# Designing a minibinder for a TetR-type protein

The target is an HTH tetR-type domain-containing protein from Coriobacteriia.

Target sequence: MDTRKARSRQAIENAFLGLLLERDYTKITVADILTRSGVGRATFYAQFKGKDDLLAVFVGSVCAHALTKDGSLESDPAVQVEHVLRNLWERRDGVRALVSGAGSRRFADCLRHAIVARAAQAVPEHPSGPAGQMNRSFLLHHIAATFVGMVQWWAWNDFSVAPSDLAADYLRAILPLFSE

Starting binder sequence: SDEDDEEYQKKLSEYYDAMFGLQPILRAMLKGEDPEDIKKKLEELKKSDSEDLRELAEVFLSGDSDKIRDYIRKMMRMEPEFAEEIIEELEKKQ

Co-folded model of the target and the binder:
């Protein structure tokens, strides 16, 4: 794959985040994104079906688990949660616009589904503690719902809590479910 | 409409299931886990009701380096430099 395609994808994300600083998600058009990013219409539609698809891909990248050079996935939940929160924090002006505007439902939907899928990979099929007595689907959705609520609260409070501190507080609420 | 929203929610779920289903497969390969254990995981995914998870399984079971590279680039298209680092490391472990 050509690195020019990878740079076109980066340019599209940067344009999208930049446009969120200027106008509500619902007012952003694909034409706006093309103009701001400098990529052609065919190039955009080769990668995204529209702005809602772009939003979903963006949220997925924020929630992606980073693989280190030696191939290790971080096993510490605090580091994993902090990683996602740092990705959101780095893009906080755009995230604030999404959370506080008419696009907030679309953003929350994407984030909820991403965290459900991410948690399904991290939570054992037979977890210890109270979690082992819970319906698995409910447990995963509870984790995702509280995560979305945390991000919304964080945006409402101007991202004033450091990502590491917020990750620790979130896990104080969640990890007891897995303790005997 | 409710039907359109329901389809949208389903597509989101399937997309993220495949995206985050990719991560443990990559991790297992990079750590040098037993290829037969990885193959078993992929064979189970091939039986999934999710078209996206079946695609993931079929690409990786094929053993085709070009298909695998293209798939990683597609799924990690917002992190292209990191995707190339992953591809490079996977190809070193052959």
């Amino acid at each position: 794959m050509d690195t020019r395609k990878a740079r076109s994808r980066q340019a599209i994300e940067n344009a999208f985040l930049g446009l969120l600083l200027e106008r509500d998600y619902t007012k952003i058009t694909v034409a706006d994104i093309l103009t701001r990013s400098g990529v052609g219409r065919a190039t955009f539609y080769a990668q995204f079906k529209g702005k809602d698809d772009l939003l979903a891909v963006f949220v997925g990248s924020v929630c992606a688990h980073a693989l280190t050079k030696d191939g290790s996935l971080e096993s510490d939940p605090a580091v994993q949660v902090e990683h996602v929160l740092r990705n959101l924090w780095e893009r906080r002006d755009g995230v604030r616009a999404l959370v506080s505007g008419a696009g907030s439902r679309r953003f929350a939907d994407c984030l909820r589904h991403a965290i459900v899928a991410r948690a399904a990979q991290a939570v054992p099929e037979h977890p210890s503690g109270p979690a082992g007595q819970m319906n698995r689907s409910f447990l995963l959705h509870h984790i995702a719902a509280t995560f979305v609520g945390m991000v919304q609260w964080w945006a409402w409070n101007d991202f004033s809590v450091a990502p590491s501190d917020l990750a620790a507080d979130y896990l104080r609420a969640i990890l007891p479910l897995f303790s005997e | 409409s409710d039907e359109d929203d329901e389809e949208y929610q389903k597509k989101l779920s399937e997309y993220y299931d495949a995206m985050f289903g990719l991560q443990p497969i990559l991790r297992a390969m990079l750590k040098g886990e037993d290829p037969e254990d990885i193959k078993k995981k992929l064979e189970e995914l091939k039986k999934s009701d999710s078209e996206d998870l079946r695609e993931l399984a079929e690409v990786f079971l094929s053993g085709d380096s070009d298909k695998i590279r293209d798939y990683i680039r597609k799924m990690m298209r917002m992190e292209p430099e990191f995707a190339e680092e992953i591809i490079e490391e996977l190809e070193k472990k052959q």

Every structure and outcome here is a prediction; nothing comes from measurement.

## The loop and its neighbouring helices

Step 1 makes Met78→Gly and Glu79→Gln in a binder loop, and predicted binding is far stronger. Met78 rested against target Glu13, Phe48, Val57 and Ser61; glycine gives up that packing, while position 79 stays peripheral. Binder Arg77 gains a salt bridge to target Asp53, so a more flexible loop may let it settle better, though neither edit is tested alone. Both enter the baseline, the best design so far.

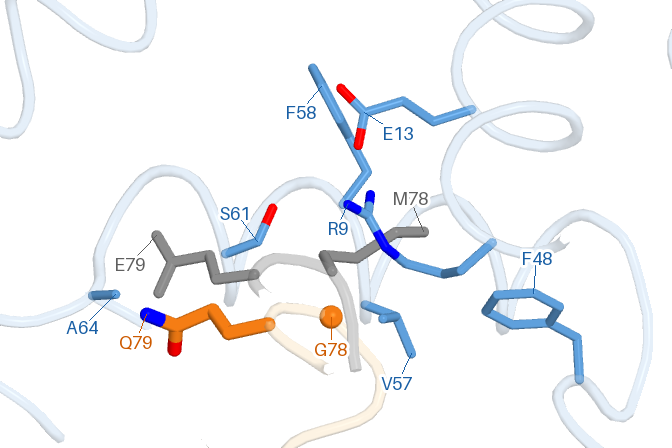
Met78→Gly and Glu79→Gln, with old side chains gray, new ones orange and target residues, including Phe48, Val57 and Ser61, blue. Here and below, any dashes link polar atoms that lie close in one sampled model; some don't hold up in repeat predictions, and the text doesn't count them.

Step 2 pairs Met19→Phe in helix 1 with Phe82→Gln in helix 5 and comes out ahead in the prediction. Like methionine, Phe19 lies against target Gly60, whose lack of a side chain may suit a flat ring. Gln82 largely releases target Leu67, which binder Arg27 now contacts. Both edits join the baseline.

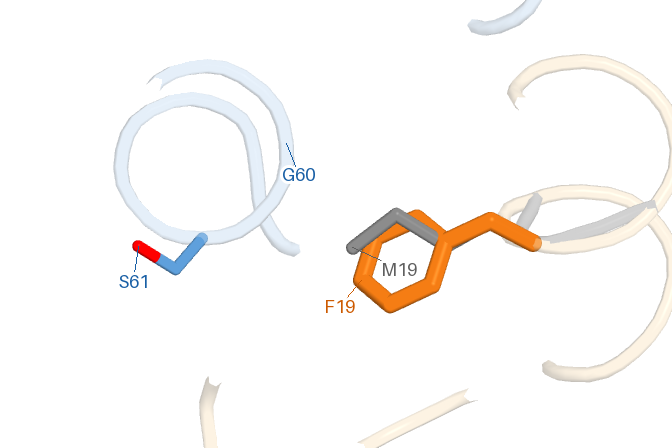
Met19→Phe beside target Gly60 and Ser61.

Step 3, Arg73→Asp in helix 4 with Glu81→Tyr in helix 5, scores far below the baseline. Glu81 sat against target Met1 and Ala6, whereas tyrosine only grazes target Gln10 and Glu13. Position 73 makes little contact either way, but its charge reversal could also contribute.

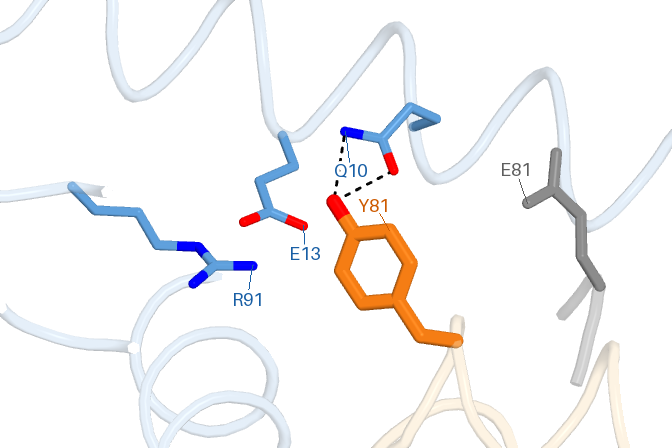
Glu81→Tyr near target Gln10 and Glu13, with the old binder laid onto the new pose.

Step 4 combines Lys31→Arg in helix 1 with Glu84→Ile in helix 5. By the model, it is much less likely to bind. Position 31 still just brushes target Ser72, position 84 moves from target Met1 to Asp2, and binder Arg73 gains a salt bridge to that aspartate. These contacts do not explain the drop.

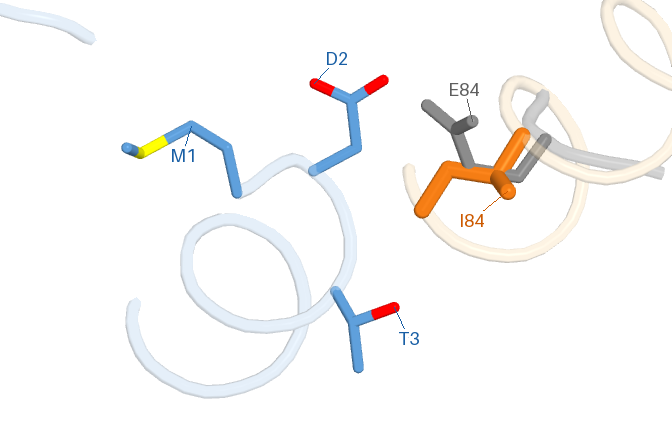
Glu84→Ile beside target Met1, Asp2 and Thr3.

## The hydrophobic face of helix 1

Step 5 makes Leu12→Ile in helix 1 and Arg77→Glu in the loop; predicted binding is far weaker. The variant cannot be placed reliably, so only the old contacts guide us. Leu12 nestled among target Asp109, Cys110 and His113, where a differently branched side chain may fit poorly. Glutamate at 77 would probably repel target Asp53, the arginine's partner.

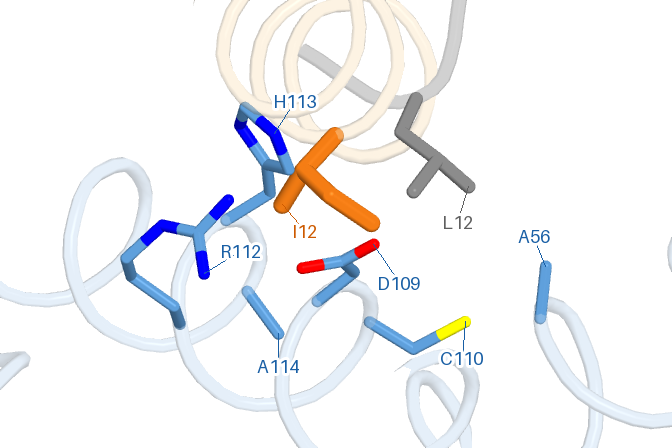
Leu12→Ile near target Asp109, Cys110 and His113, with the variant laid onto the baseline pose.

With Leu12→Val and Tyr16→Arg, step 6 is far inferior by the score, and its binding arrangement is uncertain. Tyr16 covered target Ala56, Gly60, Cys110, His113 and Ala114. Arginine would bring charge into this largely nonpolar patch, while the shorter valine could leave a gap beside it.

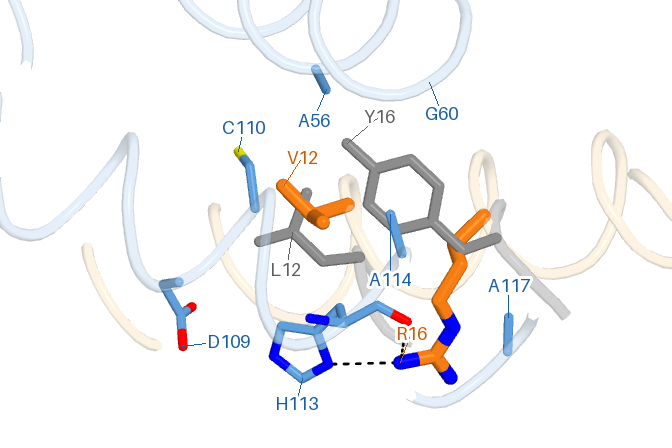
Tyr16→Arg and Leu12→Val with target Ala56, Gly60, Cys110 and His113.

Step 7 tries Phe20→Asn and the reversion Gln82→Phe, and falls far behind in the prediction. No dependable complex emerges. Phe20 lay against target Cys63, His65, Ala114, Ala117 and Arg118, a surface that small, polar asparagine could hardly cover. Earlier designs accommodated Phe82, so position 20 is the likelier cause.

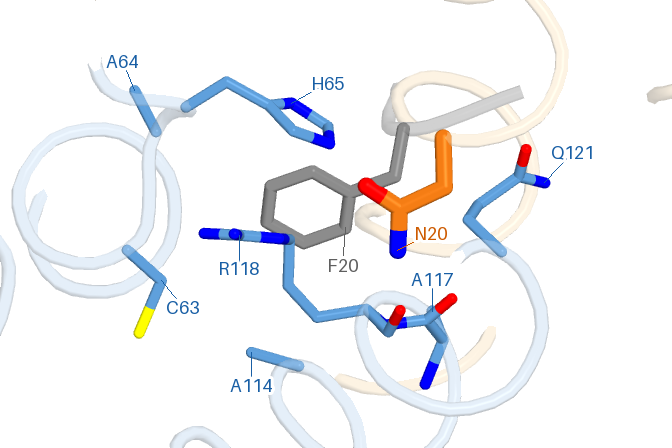
Phe20→Asn near target Cys63, Ala114 and Ala117, with the variant superimposed on the baseline pose.

Step 8, Phe19→Trp with Glu81→Ser, scores far below the baseline. Despite its size, tryptophan only skims target Gly60. Serine loses target Met1 and scarcely reaches Ala6, and binder Arg77 stops packing against target Gln47. Looser contact at either edited site could be responsible.

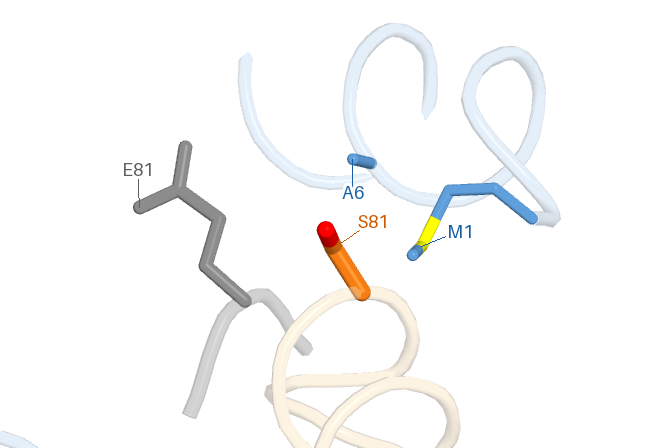
Glu81→Ser beside target Met1 and Ala6.

## Polar and aromatic contacts along helix 1

Step 9 introduces Gln9→Asp and Arg77→Gly, making predicted binding much weaker. Gln9 hydrogen-bonded to target Asp109, Arg112 and His113. Aspartate keeps only the histidine bond and puts a negative charge near Asp109. Glycine meanwhile removes the loop's salt bridge to target Asp53 and its hydrogen bond to the backbone of target Gln47, so both edits plausibly hurt.

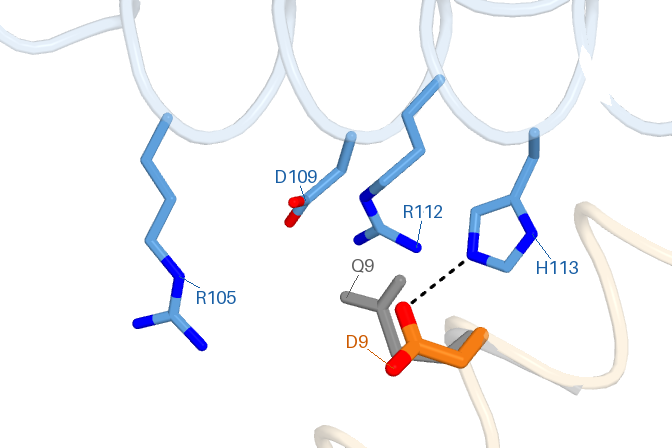
Gln9→Asp among target Asp109, Arg112 and His113.

In step 10, Phe20→His and Gln82→Met leave the binder far less likely to bind, by the model. The pose shifts: His20 meets target Leu73 and Gln121 instead of the patch phenylalanine occupied, and Met82 reaches target Thr68 and Lys69. Binder Asp5 loses its salt bridge to target Arg105. Histidine may be too small and polar to hold the original site.

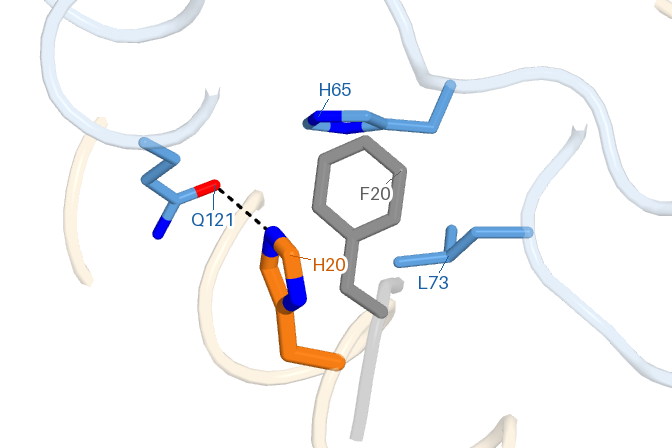
Phe20→His near target His65, Leu73 and Gln121, with the old binder laid onto the new pose.

Step 11 makes Phe20→Tyr and Glu84→Asp and scores about level with the baseline. Tyrosine retains most of the ring's packing and adds a hydrogen bond to the backbone of target Gly60. Asp84 loses target Met1 and has only a glancing contact with Asp2. A six-membered aromatic ring seems to be what position 20 needs. Neither edit is kept.

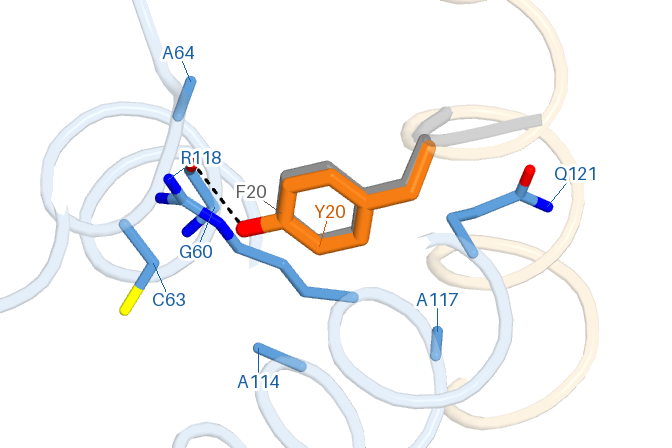
Phe20→Tyr among target Gly60, Cys63, Ala114, Ala117 and Arg118.

Step 12 couples Phe19→Pro with Glu84→Asp and comes out far behind in the prediction, with no trustworthy placement on the target. Asp84 appeared in step 11 without net loss, which points to proline. It removes the aromatic ring over target Gly60 and, lacking a backbone amide hydrogen, may distort helix 1.

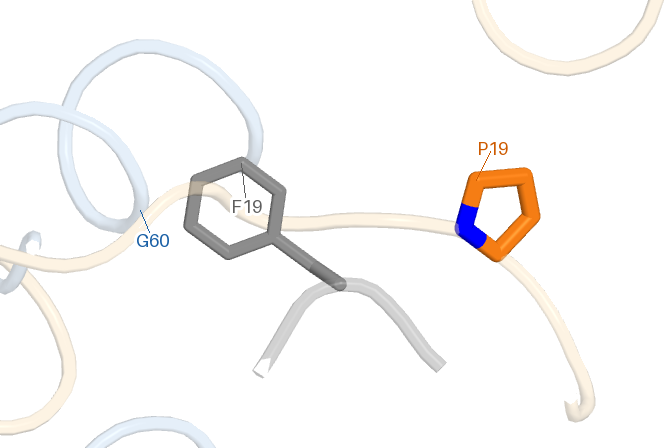
Phe19→Pro beside target Gly60, with the variant laid onto the baseline pose.

Step 13, Gln9→Asp with Glu81→Trp, is inferior by the score. Asp9 again loses the hydrogen bonds to target Asp109 and Arg112, while Trp81 lies against target Thr3, Ala6 and Arg7. The loss is smaller than in step 9, perhaps because binder Arg77 remains, though tryptophan's own effect is unknown.

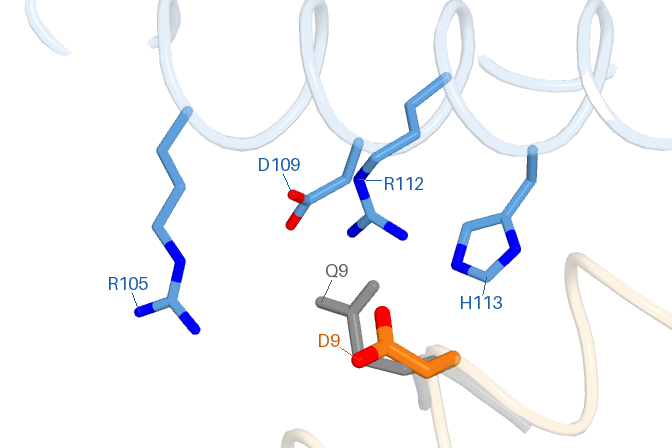
Gln9→Asp near target Arg105, Asp109, Arg112 and His113.

Step 14 makes Tyr16→Phe and Glu84→Leu, and predicted binding is essentially unchanged. Phenylalanine loses the hydrogen bond to the backbone of target Ala56 but fills much the same site, suggesting that the ring matters more than the hydroxyl. Leu84 trades target Met1 for Asp2, as isoleucine did in step 4, so that exchange alone seems unlikely to explain the earlier drop. The baseline stays.

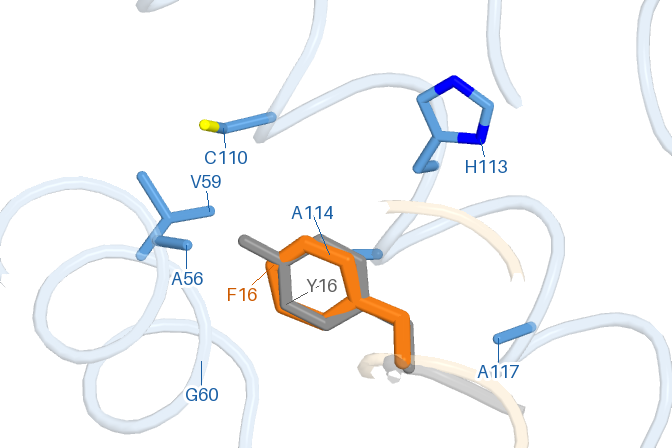
Tyr16→Phe among target Ala56, Val59, Cys110, His113 and Ala114.

## The loop facing target Asp53

Step 15 joins Asp17→Glu in helix 1 to Arg77→Pro and scores far below the baseline. Position 17 stays at the fringe, near target Ala117. Proline touches target Arg9 and Val57 but cannot reproduce arginine's bonds to target Asp53 and Gln47, the more probable source of the loss.

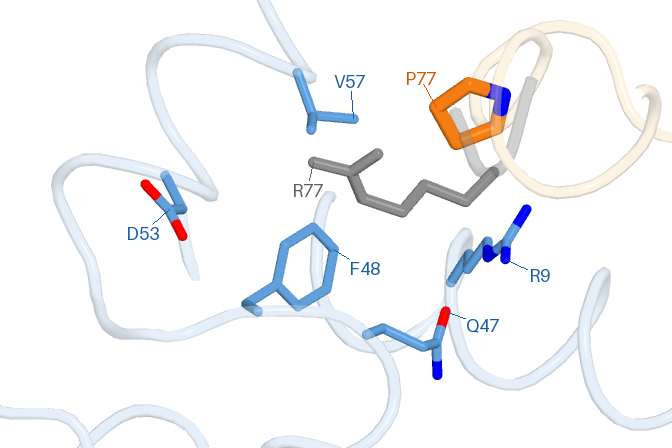
Arg77→Pro near target Gln47, Asp53 and Val57.

Step 16 combines Gln9→Ser with Arg77→Pro, and the model finds it much less likely to bind. Proline again forfeits arginine's polar bonds. Serine avoids aspartate's charge but hydrogen-bonds only to target His113, perhaps because it is too short to reach glutamine's other partners.

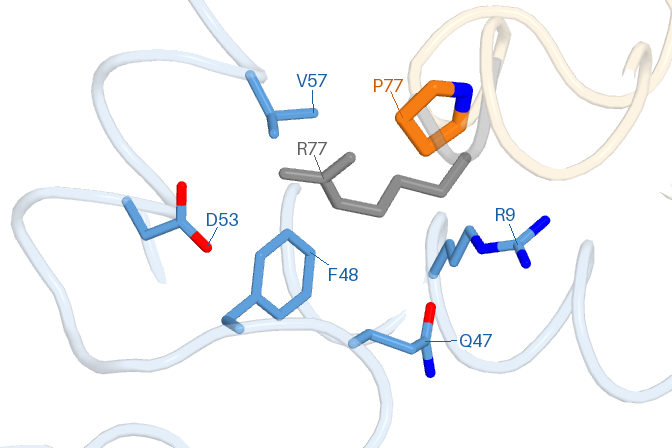
Arg77→Pro with target Arg9, Gln47, Phe48 and Asp53.

## The whole interface

The best design is the baseline from step 2, carrying Met19→Phe, Met78→Gly, Glu79→Gln and Phe82→Gln. Its predicted binding is far stronger than the starting design's, and its interface is modelled with confidence.

Final binder sequence: SDEDDEEYQKKLSEYYDAFFGLQPILRAMLKGEDPEDIKKKLEELKKSDSEDLRELAEVFLSGDSDKIRDYIRKMMRGQPEQAEEIIEELEKKQ

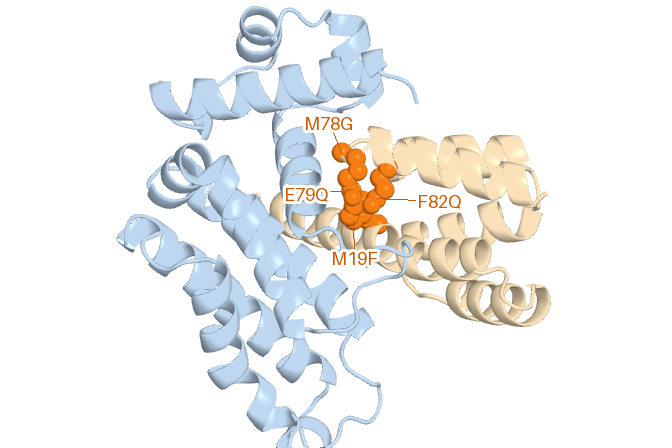
The final complex, with the target pale blue, the binder pale orange and side chains that differ from the start as orange spheres.

On binder helix 1, the predictions favor leucine at 12, tyrosine or phenylalanine at 16 and 20, and phenylalanine at 19, covering the target surface around Gly60, Cys110 and Ala114. Beside these, they favor neutral glutamine at 9, which reaches target Asp109, Arg112 and His113.

In the binder loop, they favor arginine at 77, paired with target Asp53, followed by Gly78 and Gln79; in the final model, the glycine backbone hydrogen-bonds to target Arg9. In helix 5, they favor keeping Glu81 and Gln82, while position 84 appears to accept aspartate or leucine.

Because edits came in pairs, these preferences are inferences. With that caution, the predictions argue against replacing binder Arg77, shortening Gln9, or introducing isoleucine or valine at 12, arginine at 16, proline or tryptophan at 19, or a smaller polar side chain at 20.